# A nanobody against a bacterial plasmid stabilization protein

The surface covered by this nanobody lay across helices and neighbouring strands of a bacterial plasmid stabilization system protein. It offered hydrophobic side chains, several charged groups and an exposed stretch of backbone. All structures and binding outcomes described here came from computer prediction rather than measurement.

Target sequence: MAKVVWTGPALKDLEVIVRYIAMDSPRYAERFSKRLVQAPRVLKEYPSLGRVVPEYEMPNLRELIHGAYRIIYEIRQDTCYIEAIIHASRDLMMHYKPGQWDVTE

Starting nanobody sequence: QVQLQESGGGLVQAGGSLRLSCTTSGFLISLYVLSWFRQAPGEEREFVGAINSLEDTTDYADSVKGRFTISRDNAKNTFYLQMNSLKTEDTAVYYCAKAKGAINIRRPGSFDYWGQGTQVTVSS

Predicted structure:
């Protein structure tokens, strides 16, 4: 089975989304955040389930759709890195560039 | 702005217990890996344990496993280190930290924000 690992930028995206929703409903924000965190777990068994991100010509850069949100991930060896979350109405290329997240040792 | 602050350190006899608190602000603790590290004089920071809220898992260094427990209270933006059966070798400054992501969580370089530290001294 593949690993699924959240990057710092994706966690920041998630936090911004959750805080925005919590302004109206803290309970809904909590429930939504759990669903959004759980959505990529299917990638442990099916890493290629998501479609290739159409904005980039990179076969290992893929997305899952969860409600109105795109969960952007990259397959590197046996690991799926969750790299961004963006509302489907927003311009992905203005928000996200492949290879620019930094998880250094 | 992200902040972490430890409290609850002090002097305790060997075999005793102590609970450390890490009060946080500026981020949602339920979304991040949160860790305790410790540093004795002249040594490098040593991983103590972590709570990974995304996976609902905890991880501990072998030297503290079974004696130390990490927990959190999301409503108070606080997470804790319960230390039982304390030994003199547990004497150190204890730091809480927030990870950048969920990668390499035993390594200090994977953490972008740190508390100021709280001294724990275990006397024999």

Residues are numbered sequentially along each chain, not by an antibody convention. In the starting design, all three binding loops reached the target. In CDR1, Leu28 lay against target Glu15, Val18 and Arg19, Leu31 met target Leu14 and Glu15, and Tyr32 covered target Leu11 while hydrogen bonding to Glu15. In CDR2, Leu54 rested on target Trp6, Leu11 and Val37, and Glu55 formed a salt bridge with target Lys44. In CDR3, Ala102 paired its backbone with that of target Trp6, Ile103 touched target Val5, Tyr81 and Trp101, and Arg107 formed a salt bridge with target Glu105.

Each mutant was made from the best nanobody so far, called the incumbent, and compared with it.

## The CDR3 margin and the helix beneath CDR1

For the S110W mutant, the predicted strength of binding shrank. Binder Ser110, in CDR3, had no lasting contact with the target, and with tryptophan there the nanobody could not be placed reliably. The contacts did not explain the loss.

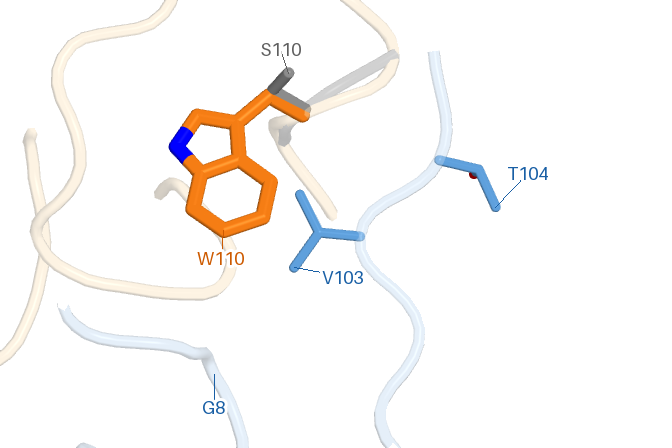
S110W overlaid on the earlier pose, with the old side chain gray, the new one orange, and target Gly8, Val103 and Thr104 blue. These views use one predicted model apiece and draw its polar contacts as dashes; the description keeps to bonds found in a majority of the models.

Relative to the incumbent, L28I made the nanobody a better predicted binder. Like leucine, Ile28 in CDR1 lay against target Glu15, Val18 and Arg19 and hydrogen bonded to Glu15 through its backbone. Isoleucine branches closer to the main chain and may have fitted the helix better, although the unchanged contacts could not show this. The mutant became the incumbent.

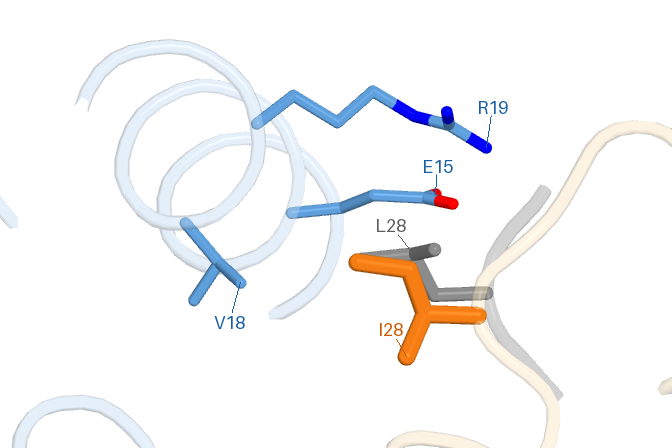
L28I with target Glu15, Val18 and Arg19.

## CDR3 at the target strands, CDR1 along the helix

Binding was computed for I103R, which hurt it greatly. In the incumbent, Ile103 of CDR3 nestled against target Val5, Tyr81 and Val103. Arginine kept Tyr81 and reached target Glu105 but lost both valines, suggesting that a long, positively charged side chain suited this largely hydrophobic patch poorly.

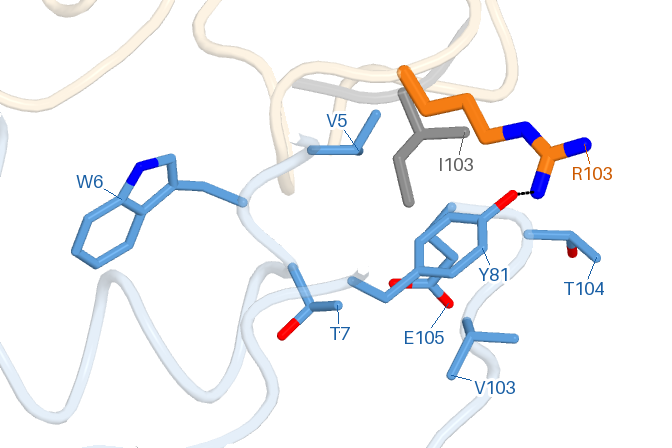
I103R with target Val5, Tyr81, Val103 and Glu105.

I103G made predicted binding weaker. Glycine has no side chain, and the contacts with target Val5, Tyr81 and Val103 disappeared. The penalty was smaller than with arginine, so leaving the patch empty apparently cost less than filling it with an unsuitable group. Ile103 stayed in the incumbent.

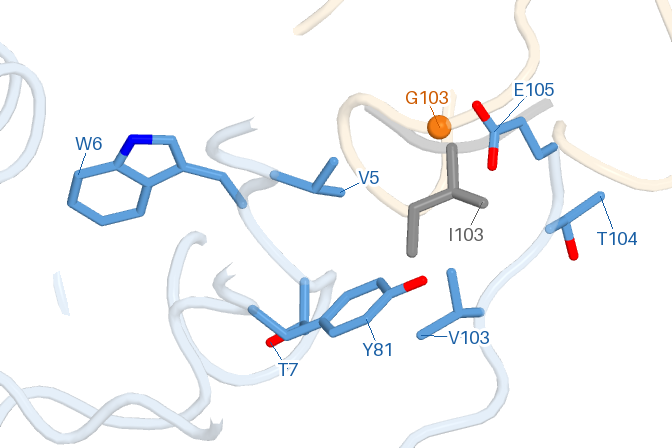
I103G with target Val5, Tyr81 and Val103.

The modelled grip of the double mutant L31H and G101Y was far looser than the incumbent's. Binder Leu31 had rested on target Leu14 and Glu15, while Gly101 in CDR3 only grazed target Trp6, Thr7, Gly8 and Leu11. No dependable complex emerged. A more polar residue at 31 or crowding at 101 could have been responsible, but the pair did not separate these effects.

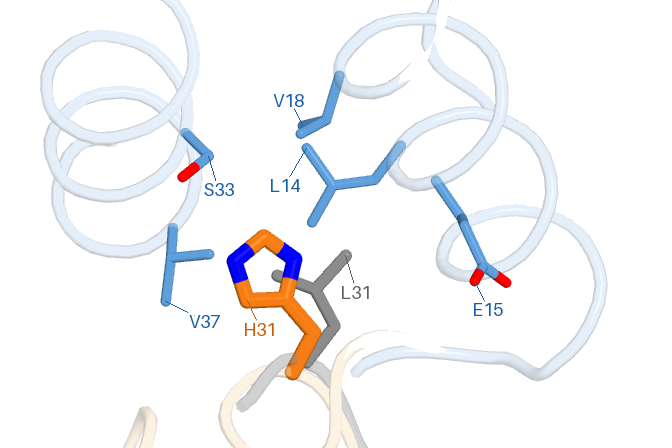
L31H overlaid on the earlier pose, with target Leu14, Glu15 and Val18.

Carrying N104R, the nanobody was predicted to bind about as before. Asn104 in CDR3 had brushed target Thr104, and arginine made similarly faint contact with target Val103, Thr104 and Glu105. The new positive charge formed no salt bridge despite the nearby glutamate, and the mutation was not kept.

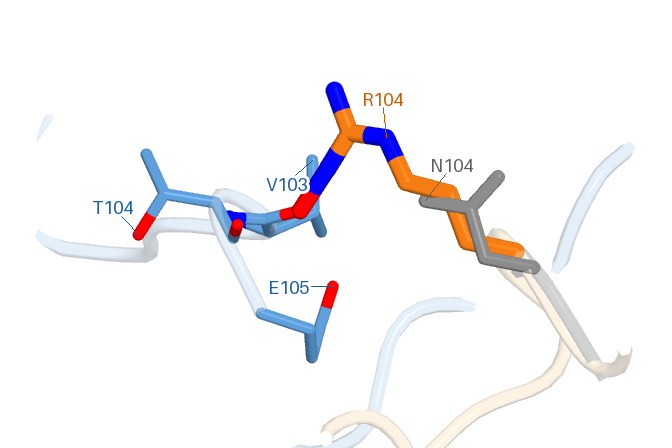
N104R with target Val103, Thr104 and Glu105.

For the mutant combining I103R and N104R, the expected strength of binding fell sharply. The binder's contacts from Ile103 to target Val5, Tyr81 and Val103 gave way to an uncertain placement. Since N104R alone had been neutral and I103R alone very damaging, the arginine at 103 was the likely cause.

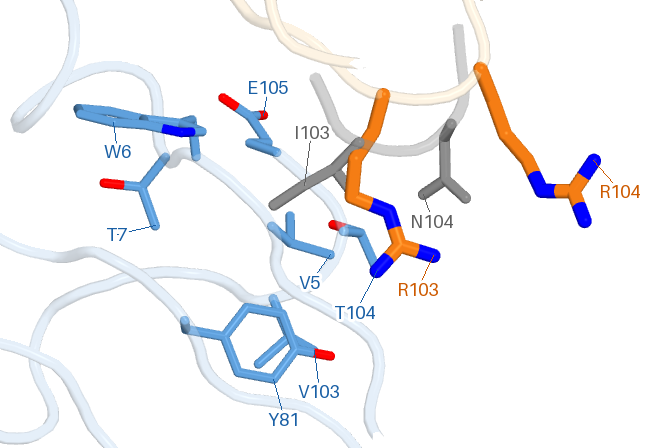
I103R and N104R with target Val5, Tyr81, Val103, Thr104 and Glu105.

Compared with the incumbent, I28P together with I103L gave a far poorer predicted binder. The mutations altered contacts with the target's helix and strands at once, and no reliable arrangement was found. Proline lacks an amide hydrogen and restricts the backbone, so it may have disrupted the hydrogen bond from binder position 28 to target Glu15. Neither mutation was tried alone, however.

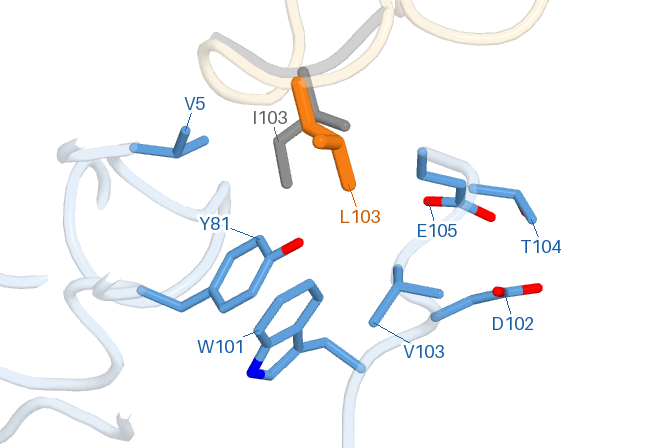
I103L with target Val5, Tyr81, Trp101 and Val103.

Binding was modelled for G26D, which harmed it severely. Gly26 in CDR1 had only skimmed target Glu15 and Arg19, yet the mutant had no convincing position on the target. Repulsion between aspartate and Glu15 was one possible reason, though such slight contacts could not settle the matter.

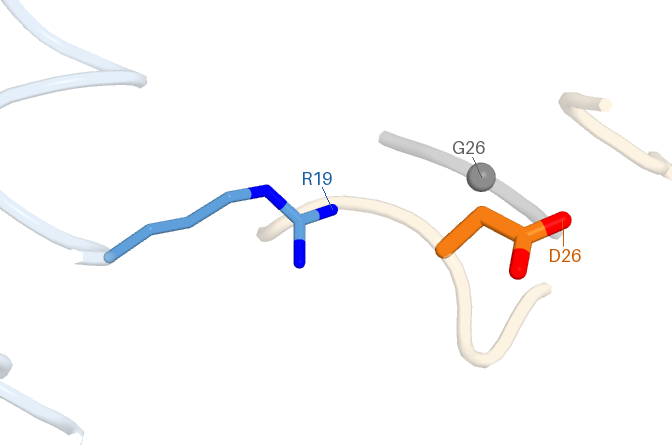
G26D with target Arg19.

Together, I103E and F111Y made predicted binding stronger. Binder Glu103 lost isoleucine's contact with target Val103, but still lay against Val5 and Tyr81 and added a hydrogen bond to Tyr81. Glutamate can offer methylene groups to a hydrophobic surface while its tip accepts a hydrogen bond. Position 111, also in CDR3, had no persistent target contact with either residue. The new bond was therefore a plausible explanation, but an indirect effect of Tyr111 remained possible. Both mutations were carried forward.

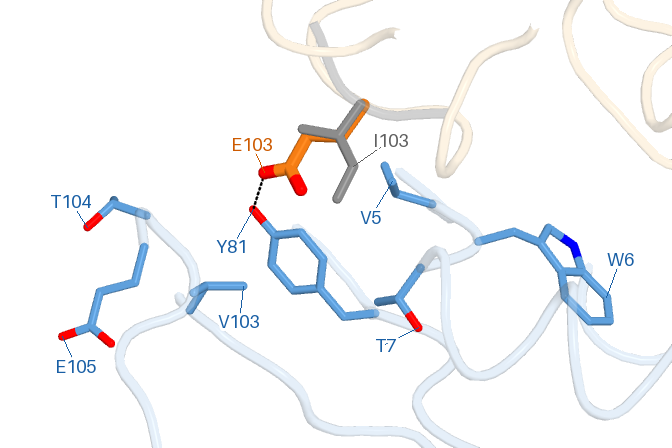
I103E with target Val5, Tyr81 and Val103.

## The strand edge and the helical face

The A102V mutant's predicted hold on the target was much looser than before. Ala102 in CDR3 had shared a main-chain hydrogen bond with target Trp6, and with valine the complex could not be modelled with confidence. Two extra methyl groups may have been hard to accommodate beside polar backbone atoms to which they could offer no hydrogen bond.

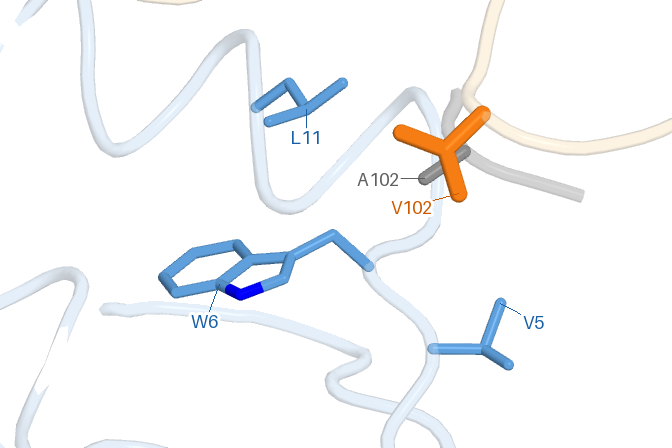
A102V with target Val5, Trp6 and Leu11.

With L31Y, the nanobody was expected to bind less readily. Tyrosine retained leucine's contacts with target Leu14 and Glu15, but binder Ile28 lost target Val18. Binder Glu103 also lost its hydrogen bond to target Tyr81, while gaining contact with target Trp101. The larger ring seemed to fit only by shifting other parts of the interface.

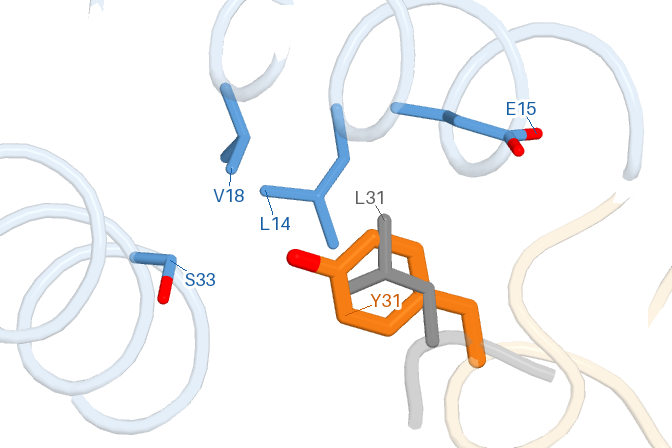
L31Y with target Leu14, Glu15, Val18 and Ser33.

For the L31G mutant, computed binding strength dropped steeply. The side chain that had covered target Leu14 and Glu15 was gone, and the nanobody's placement became uncertain. Lost hydrophobic contact and a more flexible loop could both have contributed. Taken with the tyrosine result, this suggested that binder position 31 needed a medium-sized hydrophobic residue.

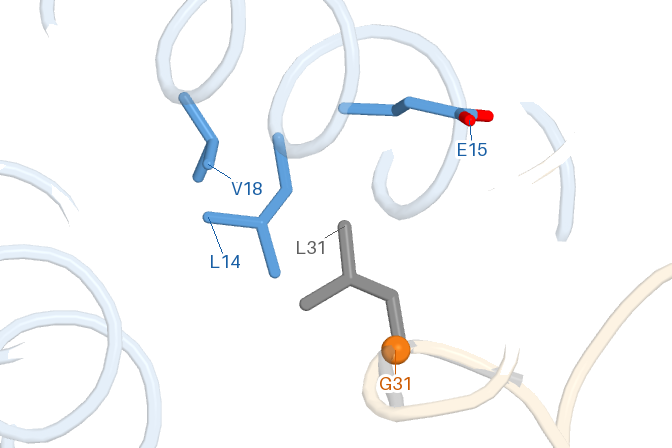
L31G overlaid on the earlier pose, with target Leu14, Glu15 and Val18.

Relative to the incumbent, I28D made the nanobody a poorer binder in the prediction. The backbone hydrogen bond to target Glu15 survived, but the packing against Glu15, Val18 and Arg19 did not. Aspartate gained no salt bridge with Arg19, so this part of the helix appeared to reward nonpolar contact despite its charged residues.

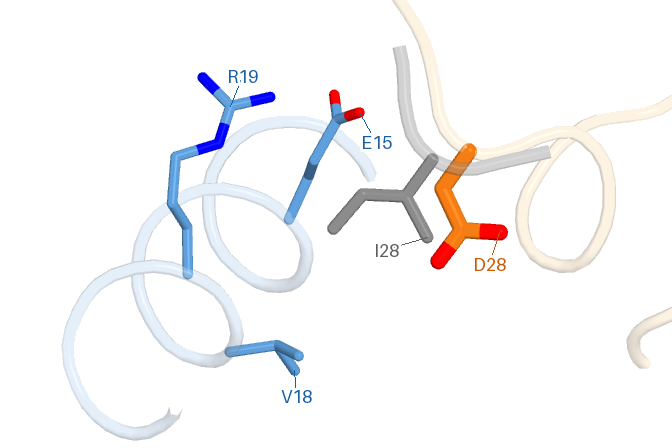
I28D with target Glu15, Val18 and Arg19.

Binding was predicted for A102T, which helped it greatly. Binder Thr102 preserved the main-chain pairing with target Trp6, added another hydrogen bond to that residue's backbone and settled against it. Binder Leu31 also gained contact with target Val18. Threonine and valine have nearly the same shape, so their opposite outcomes pointed to the hydroxyl group as the deciding feature. This mutant became the incumbent.

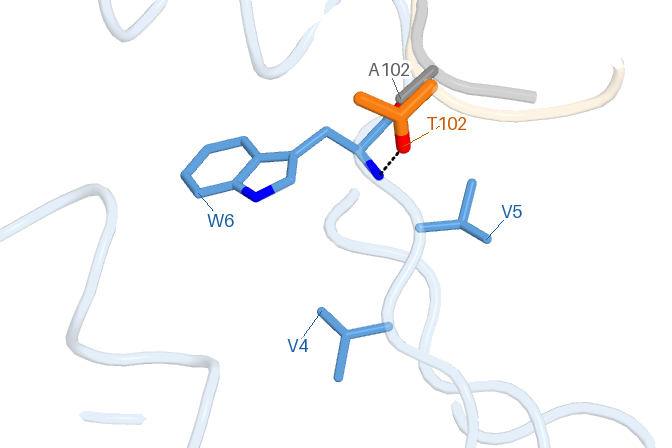
A102T with target Val4, Val5 and Trp6.

## The CDR1 rim and the patch beneath CDR2

F27D made modelled binding far weaker. Phe27 in CDR1 had scarcely reached target Glu15 and Arg19, and aspartate made no stable contact. Its neighbour Ile28, however, lost its hydrogen bond to Glu15 and its packing against Glu15 and Arg19. New salt bridges from binder Asp56 to target Arg41 and from binder Lys98 to target Glu15 did not compensate. The phenylalanine probably supported the shape of the loop, and it was retained.

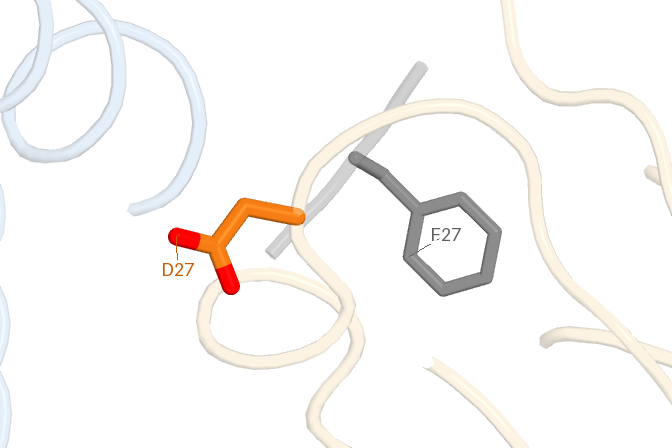
F27D, with the old binder overlaid on the new pose and no target residue close enough to draw.

The L54W mutant's computed grip was looser than the incumbent's. Leu54 in CDR2 had covered target Trp6, Leu11 and Val37 and made a backbone hydrogen bond to target Arg41. Tryptophan reached the same hydrophobic residues, but that bond was lost, as was the contact between binder Leu31 and target Val18. Its bulk may have pushed the nanobody out of its closest fit.

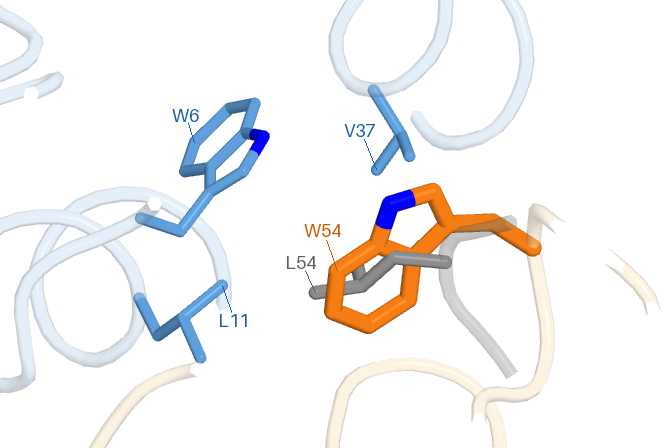
L54W with target Trp6, Leu11 and Val37.

Bearing G26Y, the nanobody was predicted to bind much as before. Tyrosine, like glycine, only brushed target Glu15 and Arg19, although binder Ile28 lost contact with target Val18. Tolerance of so large a residue suggested that the G26D penalty had arisen from aspartate's charge or polarity rather than its size. The incumbent was unchanged.

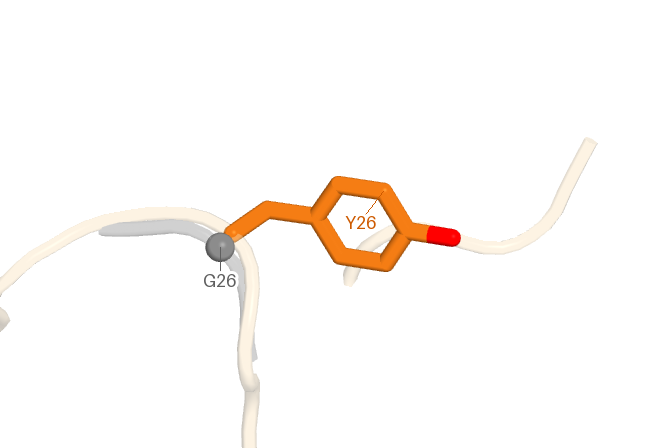
G26Y, with no target residue close enough to draw.

## The interface as a whole

The best design carried L28I, A102T, I103E and F111Y, and was predicted to bind far better than the starting nanobody, with a confidently modelled interface.

Final nanobody sequence: QVQLQESGGGLVQAGGSLRLSCTTSGFIISLYVLSWFRQAPGEEREFVGAINSLEDTTDYADSVKGRFTISRDNAKNTFYLQMNSLKTEDTAVYYCAKAKGTENIRRPGSYDYWGQGTQVTVSS

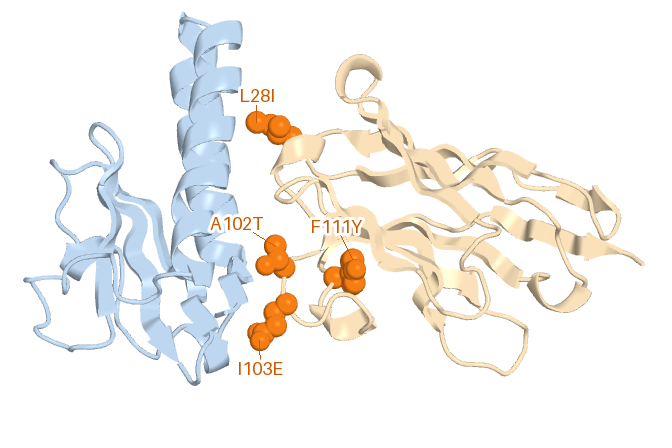
The whole final complex, with the target pale blue, the binder pale orange and side chains that differ from the start shown as orange spheres.

Along the target helix from Leu11 to Arg19, the predictions favored a binder with medium-sized aliphatic residues, isoleucine at 28 and leucine at 31, apparently supported by Phe27. They also preferred leucine to tryptophan at binder position 54, over target Trp6, Leu11 and Val37. Binder Tyr32 hydrogen bonded to target Glu15, and binder Glu55 formed salt bridges with target Arg41 and Lys44, although neither position was varied.

At the strands, the predictions favored side chains that combined packing with a hydrogen bond: threonine at binder position 102 for the backbone of target Trp6, and glutamate at 103, tested only alongside Tyr111, for target Tyr81. They disfavored aspartate at binder positions 26, 27 and 28, glycine or tyrosine at 31, valine at 102, arginine or glycine at 103, and tryptophan at 110.